# Substitutions in a minibinder against an XkdX family protein

The target, an XkdX family protein from Bacillota: MAVNSLLTKAYAVNIYRYGNRTFASIPADYHTPVKQYAAENFSLSDIDQALANGYITEQEYTETLAYVPAA

The starting binder, 90 residues long: SFEEYKEELSRLVKKILERVDGENRELAYHILELILDQAFSYRERKERDKKSVREDIFEILEEFAKYLDDDVKEIVEEFKKLLDEFLEED

Backbone model:
């Protein structure tokens, strides 16, 4: 299935904010778009909390932060 | 009851999926599944505040509705009203 922007948003919300999904549980084609969405649309506090809650791995956290726009 | 809301929400999801164009059915399935998971997670764990959960859900549903014919949008509005009742119940 082609990457859909609405589903990307829904996956990002459910992974980072709710912990209802993991990156392993969604299609691989969505992994980078979801990290990019989170980096562009969630606060650093939200992303930090996702790691602290165990919703994402340390590698996924690091990869997400690499997409955060420079100030 | 919690189980009655789950059954009715699931029924409305099936009703929507039956009427969505085949091109959008896979998208609809995934979106609606995620919406239910968000709502059920709130009722089970209450880790986030009700207002934040509702805002996340309804923002996604409003965008999803843009893919739908008018008669299906009416069913989505019924689904949203039931979700509000579900989220409000203590």
């Amino acid at each position: 299935m082609a990457v859909n922007s609405l589903l990307t948003k829904a996956y990002a919300v459910n992974i980072y904010r709710y912990g209802n999904r993991t990156f392993a549980s969604i299609p691989a084609d969505y992994h980078t778009p979801v990290k990019q969405y989170a980096a562009e649309n969630f606060s650093l506090s939200d992303i930090d909390q996702a790691l602290a809650n165990g919703y994402i791995t340390e590698q996924e956290y690091t990869e997400t932060l690499a997409y955060v726009p420079a100030a | 009851s919690f189980e009655e809301y789950k059954e009715e929400l699931s029924r409305l999801v099936k009703k929507i999926l039956e009427r969505v164009d085949g091109e959008n059915r896979e998208l609809a399935y995934h979106i609606l599944e995620l919406i239910l998971d968000q709502a059920f997670s709130y009722r089970e764990r209450k880790e986030r505040d009700k207002k934040s959960v509702r805002e996340d859900i309804f923002e996604i549903l409003e965008e999803f509705a843009k893919y739908l014919d008018d008669d299906v949008k009416e069913i989505v509005e019924e689904f949203k009203k039931l979700l509000d009742e579900f989220l409000e119940e203590d």

The site includes a nonpolar stretch of the target (L6, L7, A10, Y11, V13), along with its N14, Y18 and N20 and its positively charged K9, R17 and R21. The binder meets it with helix 2, helix 3 and the loop between them. All structures and outcomes here are computed rather than measured, and they may be mistaken.

Each round compares a variant with the parent, meaning the best design so far. Substitutions carry forward only when the variant becomes the new parent.

1. Is the variant with R48D and Y67T expected to keep, gain or lose binding? It is likely to lose binding. In the parent, loop residue R48 lies against target R17 and Y18 and hydrogen-bonds to the R17 backbone, while Y67 in helix 3 hydrogen-bonds to target N4. Neither shorter replacement keeps a steady contact. New contacts elsewhere apparently fail to compensate, though the cost cannot be assigned to either substitution.

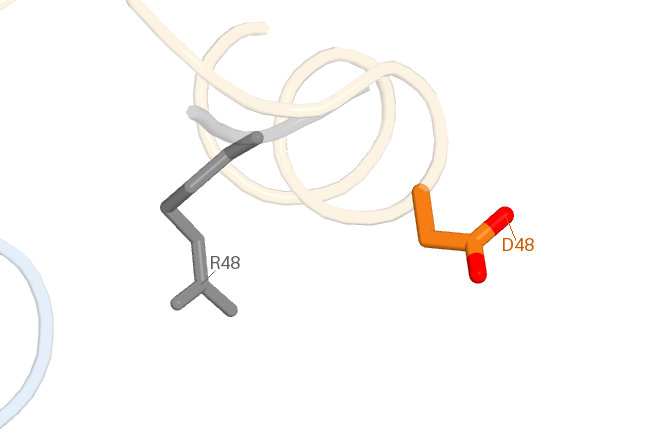
R48D, with the old binder overlaid on the new pose, the old side chain gray and the new one orange; target residues, blue in close-ups, are too distant to appear. These views use one predicted model apiece and draw its polar contacts as dashes; the text goes by what most predictions agree on, which may be fewer bonds.

2. If we introduce D37A, should we expect the binder to improve? No, expect no meaningful change. D37 in helix 2 gives up a salt bridge with target R21, while alanine rests against target N20 and makes a backbone hydrogen bond with it. The exchange seems roughly even.

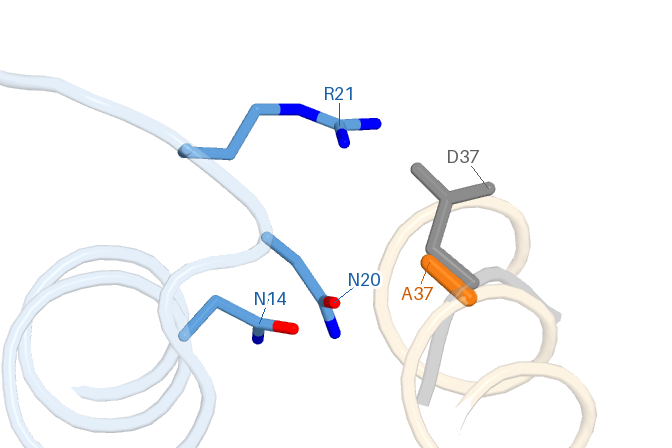
D37A beside target N14, N20 and R21.

3. Which is predicted to bind more tightly, the parent or the variant with Q38I and R48V? The variant, which becomes the new parent. In helix 2, I38 loses glutamine's hydrogen bond to target N14 but extends its packing from N14 and Y18 to V13. In the loop, V48 stays against target Y18 and no longer places a positive charge beside target R17. Added nonpolar contact and reduced repulsion are both plausible causes.

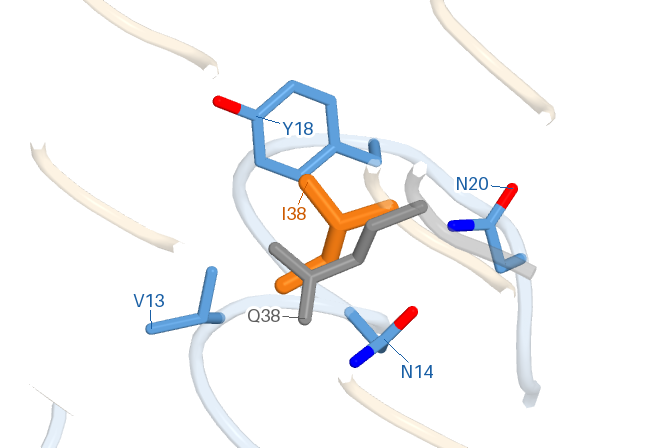
Q38I among target V13, N14, Y18 and N20.

4. How does predicted binding shift, if at all, with E47D? It does not shift appreciably. Neither side chain at this loop position holds a steady contact with the target, and the charge stays the same.

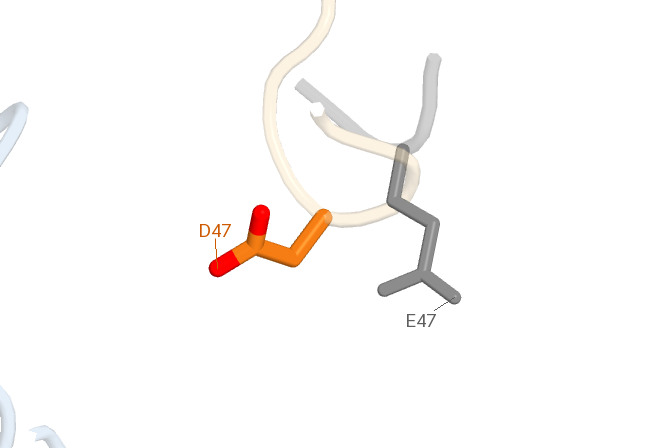
E47D, with no target residue near enough to show.

5. Do D56S and F64I leave binding unchanged? No, predicted binding falls sharply. D56 in helix 3 packs against target V13 and Y18, hydrogen-bonds to Y18 and forms a salt bridge with R17. Serine retains only the Y18 contacts, while I64 sits more firmly on target L6 than phenylalanine does. The lost salt bridge is a likely cause, although this round does not isolate it.

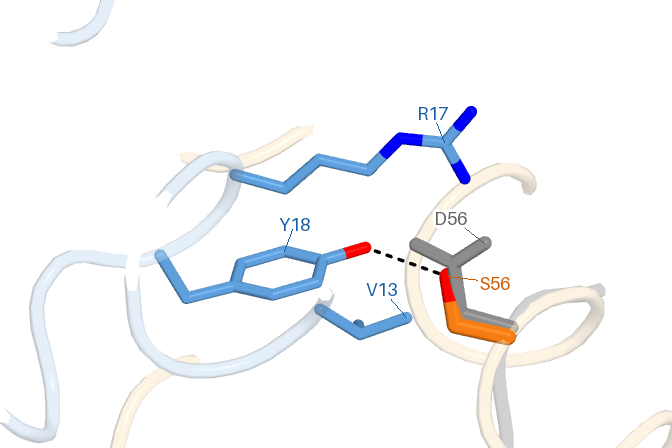
D56S facing target V13, R17 and Y18.

6. What is the verdict on D37A with E47D? Neutral, with binding predicted to stay about the same. A37 preserves the parent's contacts with target N20, and binder position 47 remains free of steady contacts. The salt bridge to target R21 disappears, apparently at little cost.

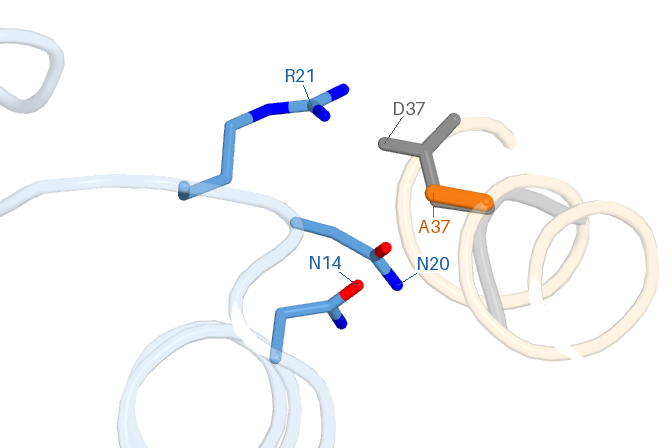
D37A with target N14, N20 and R21.

7. Should the variant with L27N and I31P keep, gain or lose binding? It is likely to lose a great deal. L27 in helix 2 lies against target N4 and L7, whereas asparagine only grazes N4. P31 still meets target L6 and L7, but proline lacks the backbone NH that helical hydrogen bonding needs. Lost packing, a strained helix or both could be responsible.

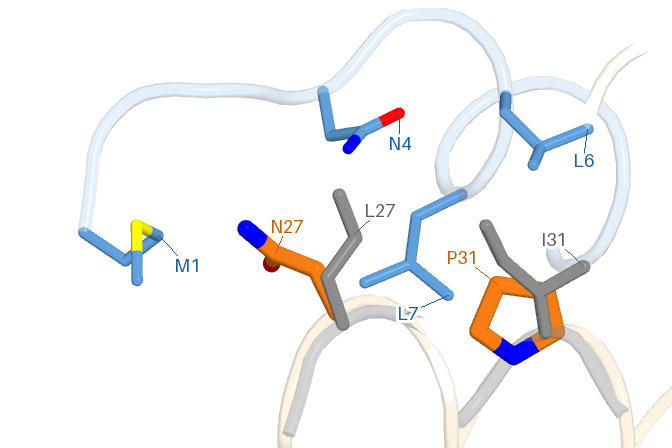
L27N and I31P near target M1, N4, L6 and L7.

8. If we introduce D37Y and S41D, should we expect an improvement? No, expect a decline. Y37 keeps the backbone hydrogen bond with target N20 but loses the packing there and the salt bridge to target R21. D41, like serine, only brushes target Y18 and N20. Since alanine is tolerated at 37, wider disturbance may matter more: binder E33 also loses its salt bridge to R21, and I38 and R45 leave target V13 and Y55, respectively.

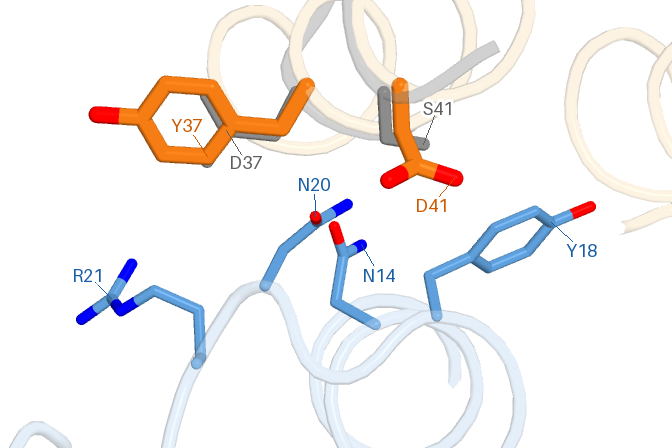
D37Y and S41D beside target N14, Y18, N20 and R21.

9. Compare the parent with the variant carrying D37A and E44P: which should bind more tightly? Neither, as the predictions look equivalent. A37 again keeps target N20 and releases R21, while binder S41 gains a hydrogen bond to N20. Position 44 has no lasting target contact either way, and proline may be tolerated because helix 2 ends there.

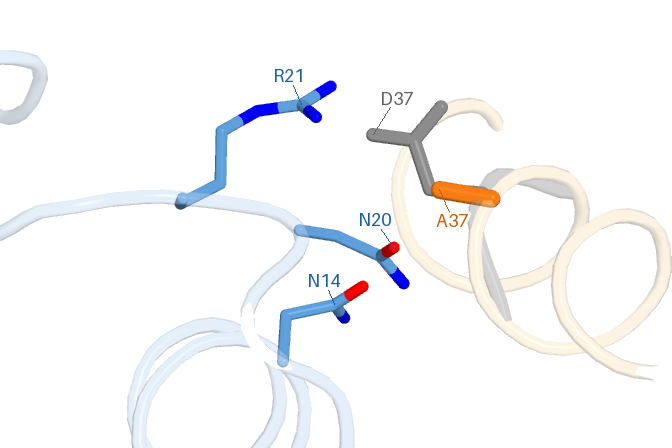
D37A near target N14, N20 and R21.

10. How does modelled binding shift, if at all, with I38L and S41K? It stays about level. L38 keeps target Y18 but loses V13 and N14, while K41 turns a glancing contact with target N20 into a hydrogen bond. Other contacts come and go across both helices, so gains and losses may cancel.

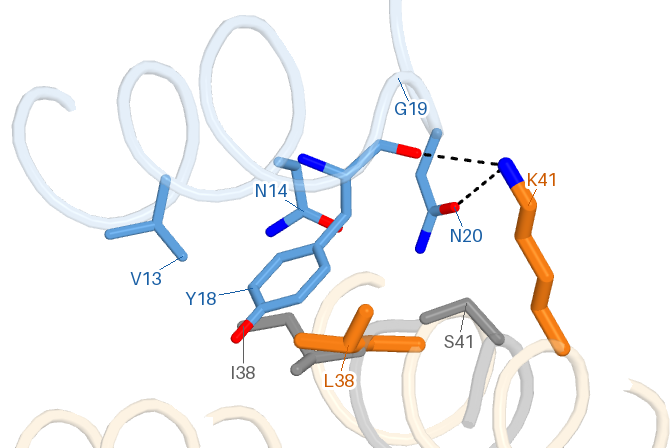
I38L and S41K among target V13, N14, Y18, G19 and N20.

11. Does S52I leave binding unchanged? No, predicted binding goes up, and this variant becomes the parent. S52 in helix 3 hardly reaches target Y18, whereas isoleucine packs against target R17. Binder V48 also settles against R17, and E47 gains a hydrogen bond to target Y55. Arginine has a hydrocarbon stalk beneath its charged tip, and covering that stalk may explain the gain.

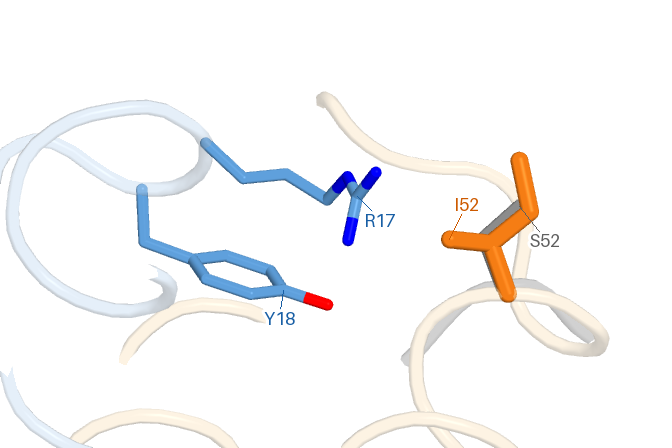
S52I next to target R17 and Y18.

12. What is the verdict on H30I with D56Y? Very unfavourable, with much weaker binding predicted. I30 touches target L7 as histidine does. Y56 lies against target K9, V13 and F42 and hydrogen-bonds to R17, but gives up the salt bridge and the contacts with target Y18. Binder I52 also loses hold of R17. A bulky, neutral ring probably replaces aspartate poorly, though H30I may contribute.

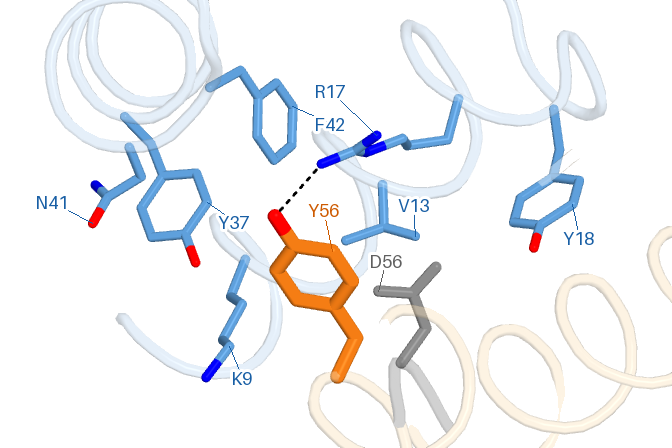
D56Y among target K9, V13, R17, Y18, Y37, N41 and F42.

13. Is the variant with I31V and Y42W expected to keep, gain or lose binding? It is likely to gain, and it becomes the parent. Y42 in helix 2 makes no steady target contact, but the larger tryptophan reaches target Y18, against which binder R45 now packs too. The smaller V31 keeps target L6 and loses L7. Better enclosure of Y18 is a plausible explanation, but neither substitution is tested alone.

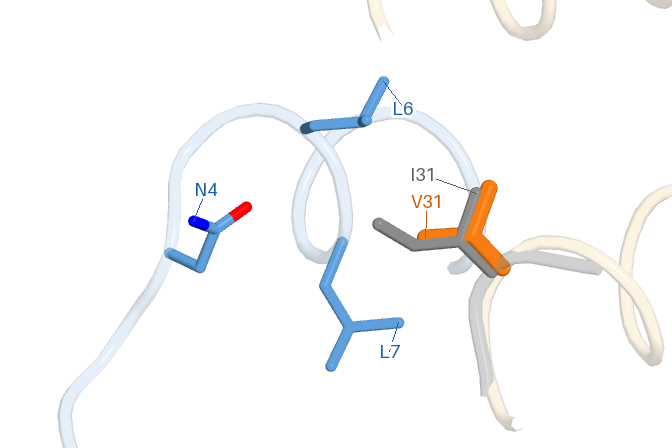
I31V beside target N4, L6 and L7.

14. If we introduce H30F, should the binder improve? No, expect a decline. Both rings rest on target L7, so the local contact does not explain the result. The cause may be indirect, since binder W42 and R45 stop packing against target Y18 and E47 leaves target Q49.

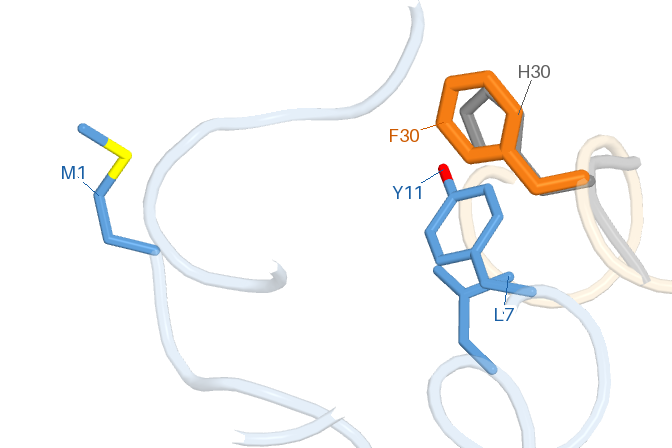
H30F near target M1, L7 and Y11.

15. Which is predicted to bind more tightly, the parent or the variant with E59D and K73E? Neither; they look equivalent. Although shorter, D59 in helix 3 preserves both the packing and the salt bridge with target K9. The charge reversal at 73 lies in helix 4, with no steady target contact before or after.

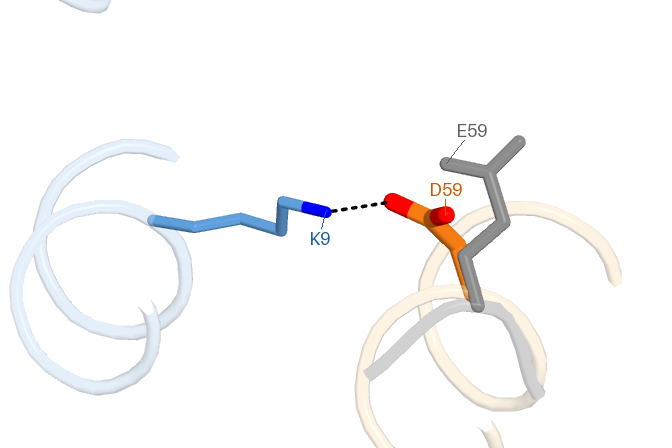
E59D facing target K9.

16. How does predicted binding shift, if at all, with D56S? It shifts steeply downward. Serine still hydrogen-bonds to target Y18 but loses the R17 salt bridge and the packing against target V13, R17 and Y18. Binder V48 and I52 also lose R17, suggesting that aspartate holds this arginine where its neighbours can cover it. D56S alone could therefore account for round 5.

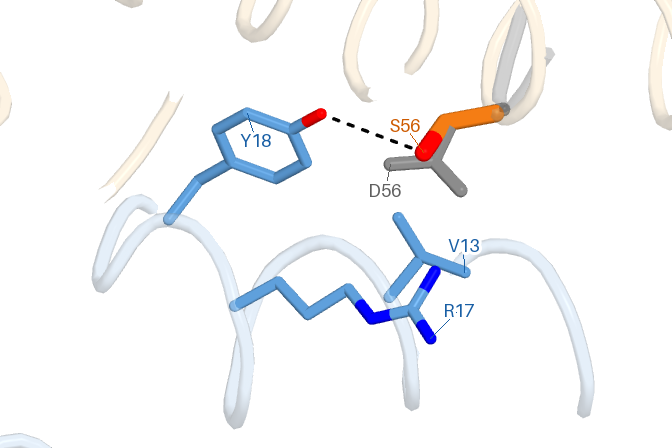
D56S with target V13, R17 and Y18.

17. Do H30F and F64L leave binding unchanged? Yes, predicted binding is essentially unchanged. F30 keeps target L7, L64 keeps target L6, and binder V31 regains L7. The Y18 packing lost in round 14 survives here. F64L thus appears to offset H30F, perhaps by letting the helices settle differently.

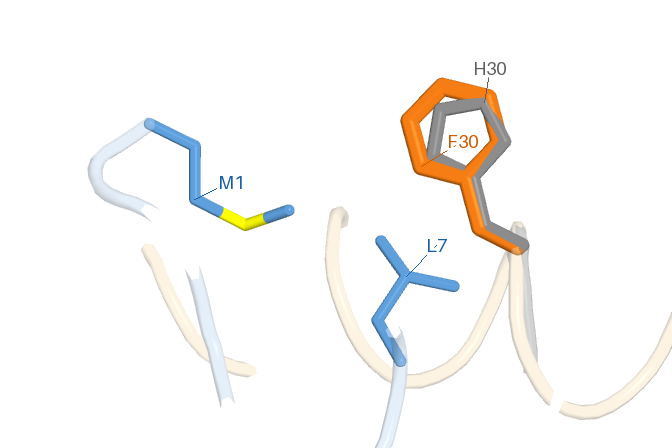
H30F beside target M1 and L7.

18. What is the verdict on I52T? Neutral, with similar binding expected. Threonine packs against target R17 as isoleucine does. Taken with round 11, this suggests that a branched side chain large enough to reach R17 suffices, even with a hydroxyl group.

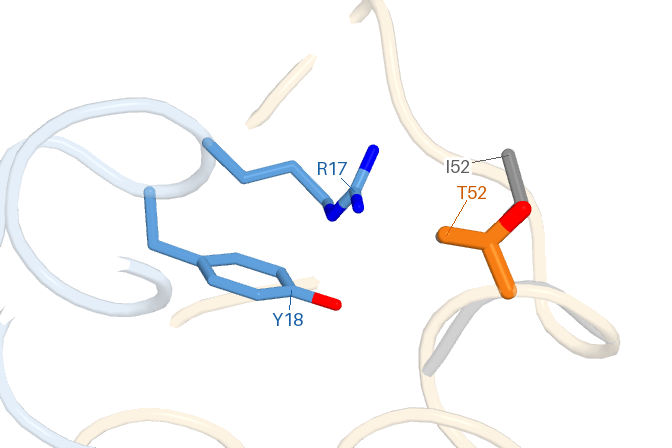
I52T next to target R17 and Y18.

19. On the present parent, should D37A keep, gain or lose binding? It is likely to keep it. Alanine retains the packing and backbone hydrogen bond with target N20, and binder V31 picks up target L7. The salt bridge to target R21 again seems dispensable, perhaps because binder E33 also pairs with that arginine.

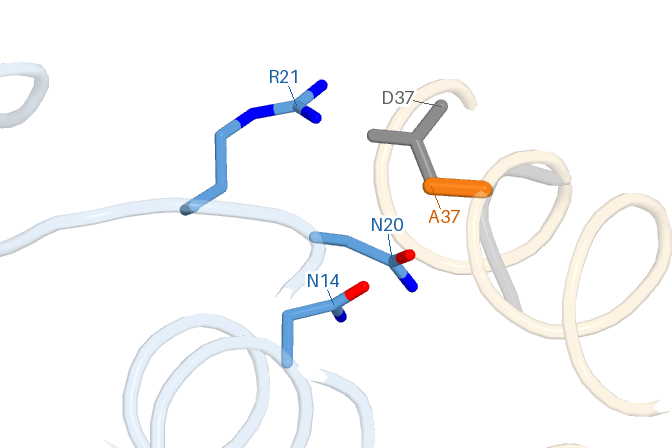
D37A alongside target N14, N20 and R21.

The best design comes from round 13. It carries I31V, Q38I, Y42W, R48V and S52I, and is predicted to bind far better than the starting binder.

Its sequence: SFEEYKEELSRLVKKILERVDGENRELAYHVLELILDIAFSWRERKEVDKKIVREDIFEILEEFAKYLDDDVKEIVEEFKKLLDEFLEED

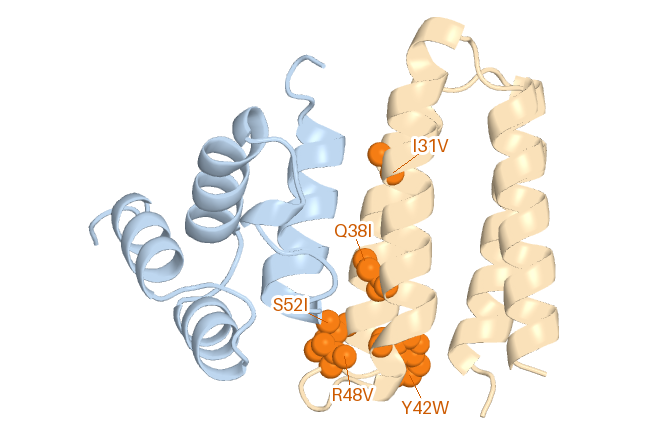
The final complex, with the target pale blue, the binder pale orange and the side chains that differ from the start as orange spheres.

The predictions favour a binder that surrounds target R17 and Y18. The clearest preference is for aspartate at binder position 56, pairing with R17 and hydrogen-bonding to Y18, supported by isoleucine or threonine at 52. Nonpolar side chains at 38 and 48 and tryptophan at 42 cover Y18, although their gains all come from paired substitutions. Along the rest of the site, binder L27, H30, V31, L34, I60 and F64 pack against the target stretch from N4 to N14, and either acidic residue at 59 suits target K9. Binder position 37 accepts alanine, and the replacements tried at 44, 47 and 73 appear harmless.

The predictions argue most strongly against giving up D56, and against combining a polar residue at 27 with proline at 31. They also disfavour H30F alone, D37Y with S41D, and R48D with Y67T.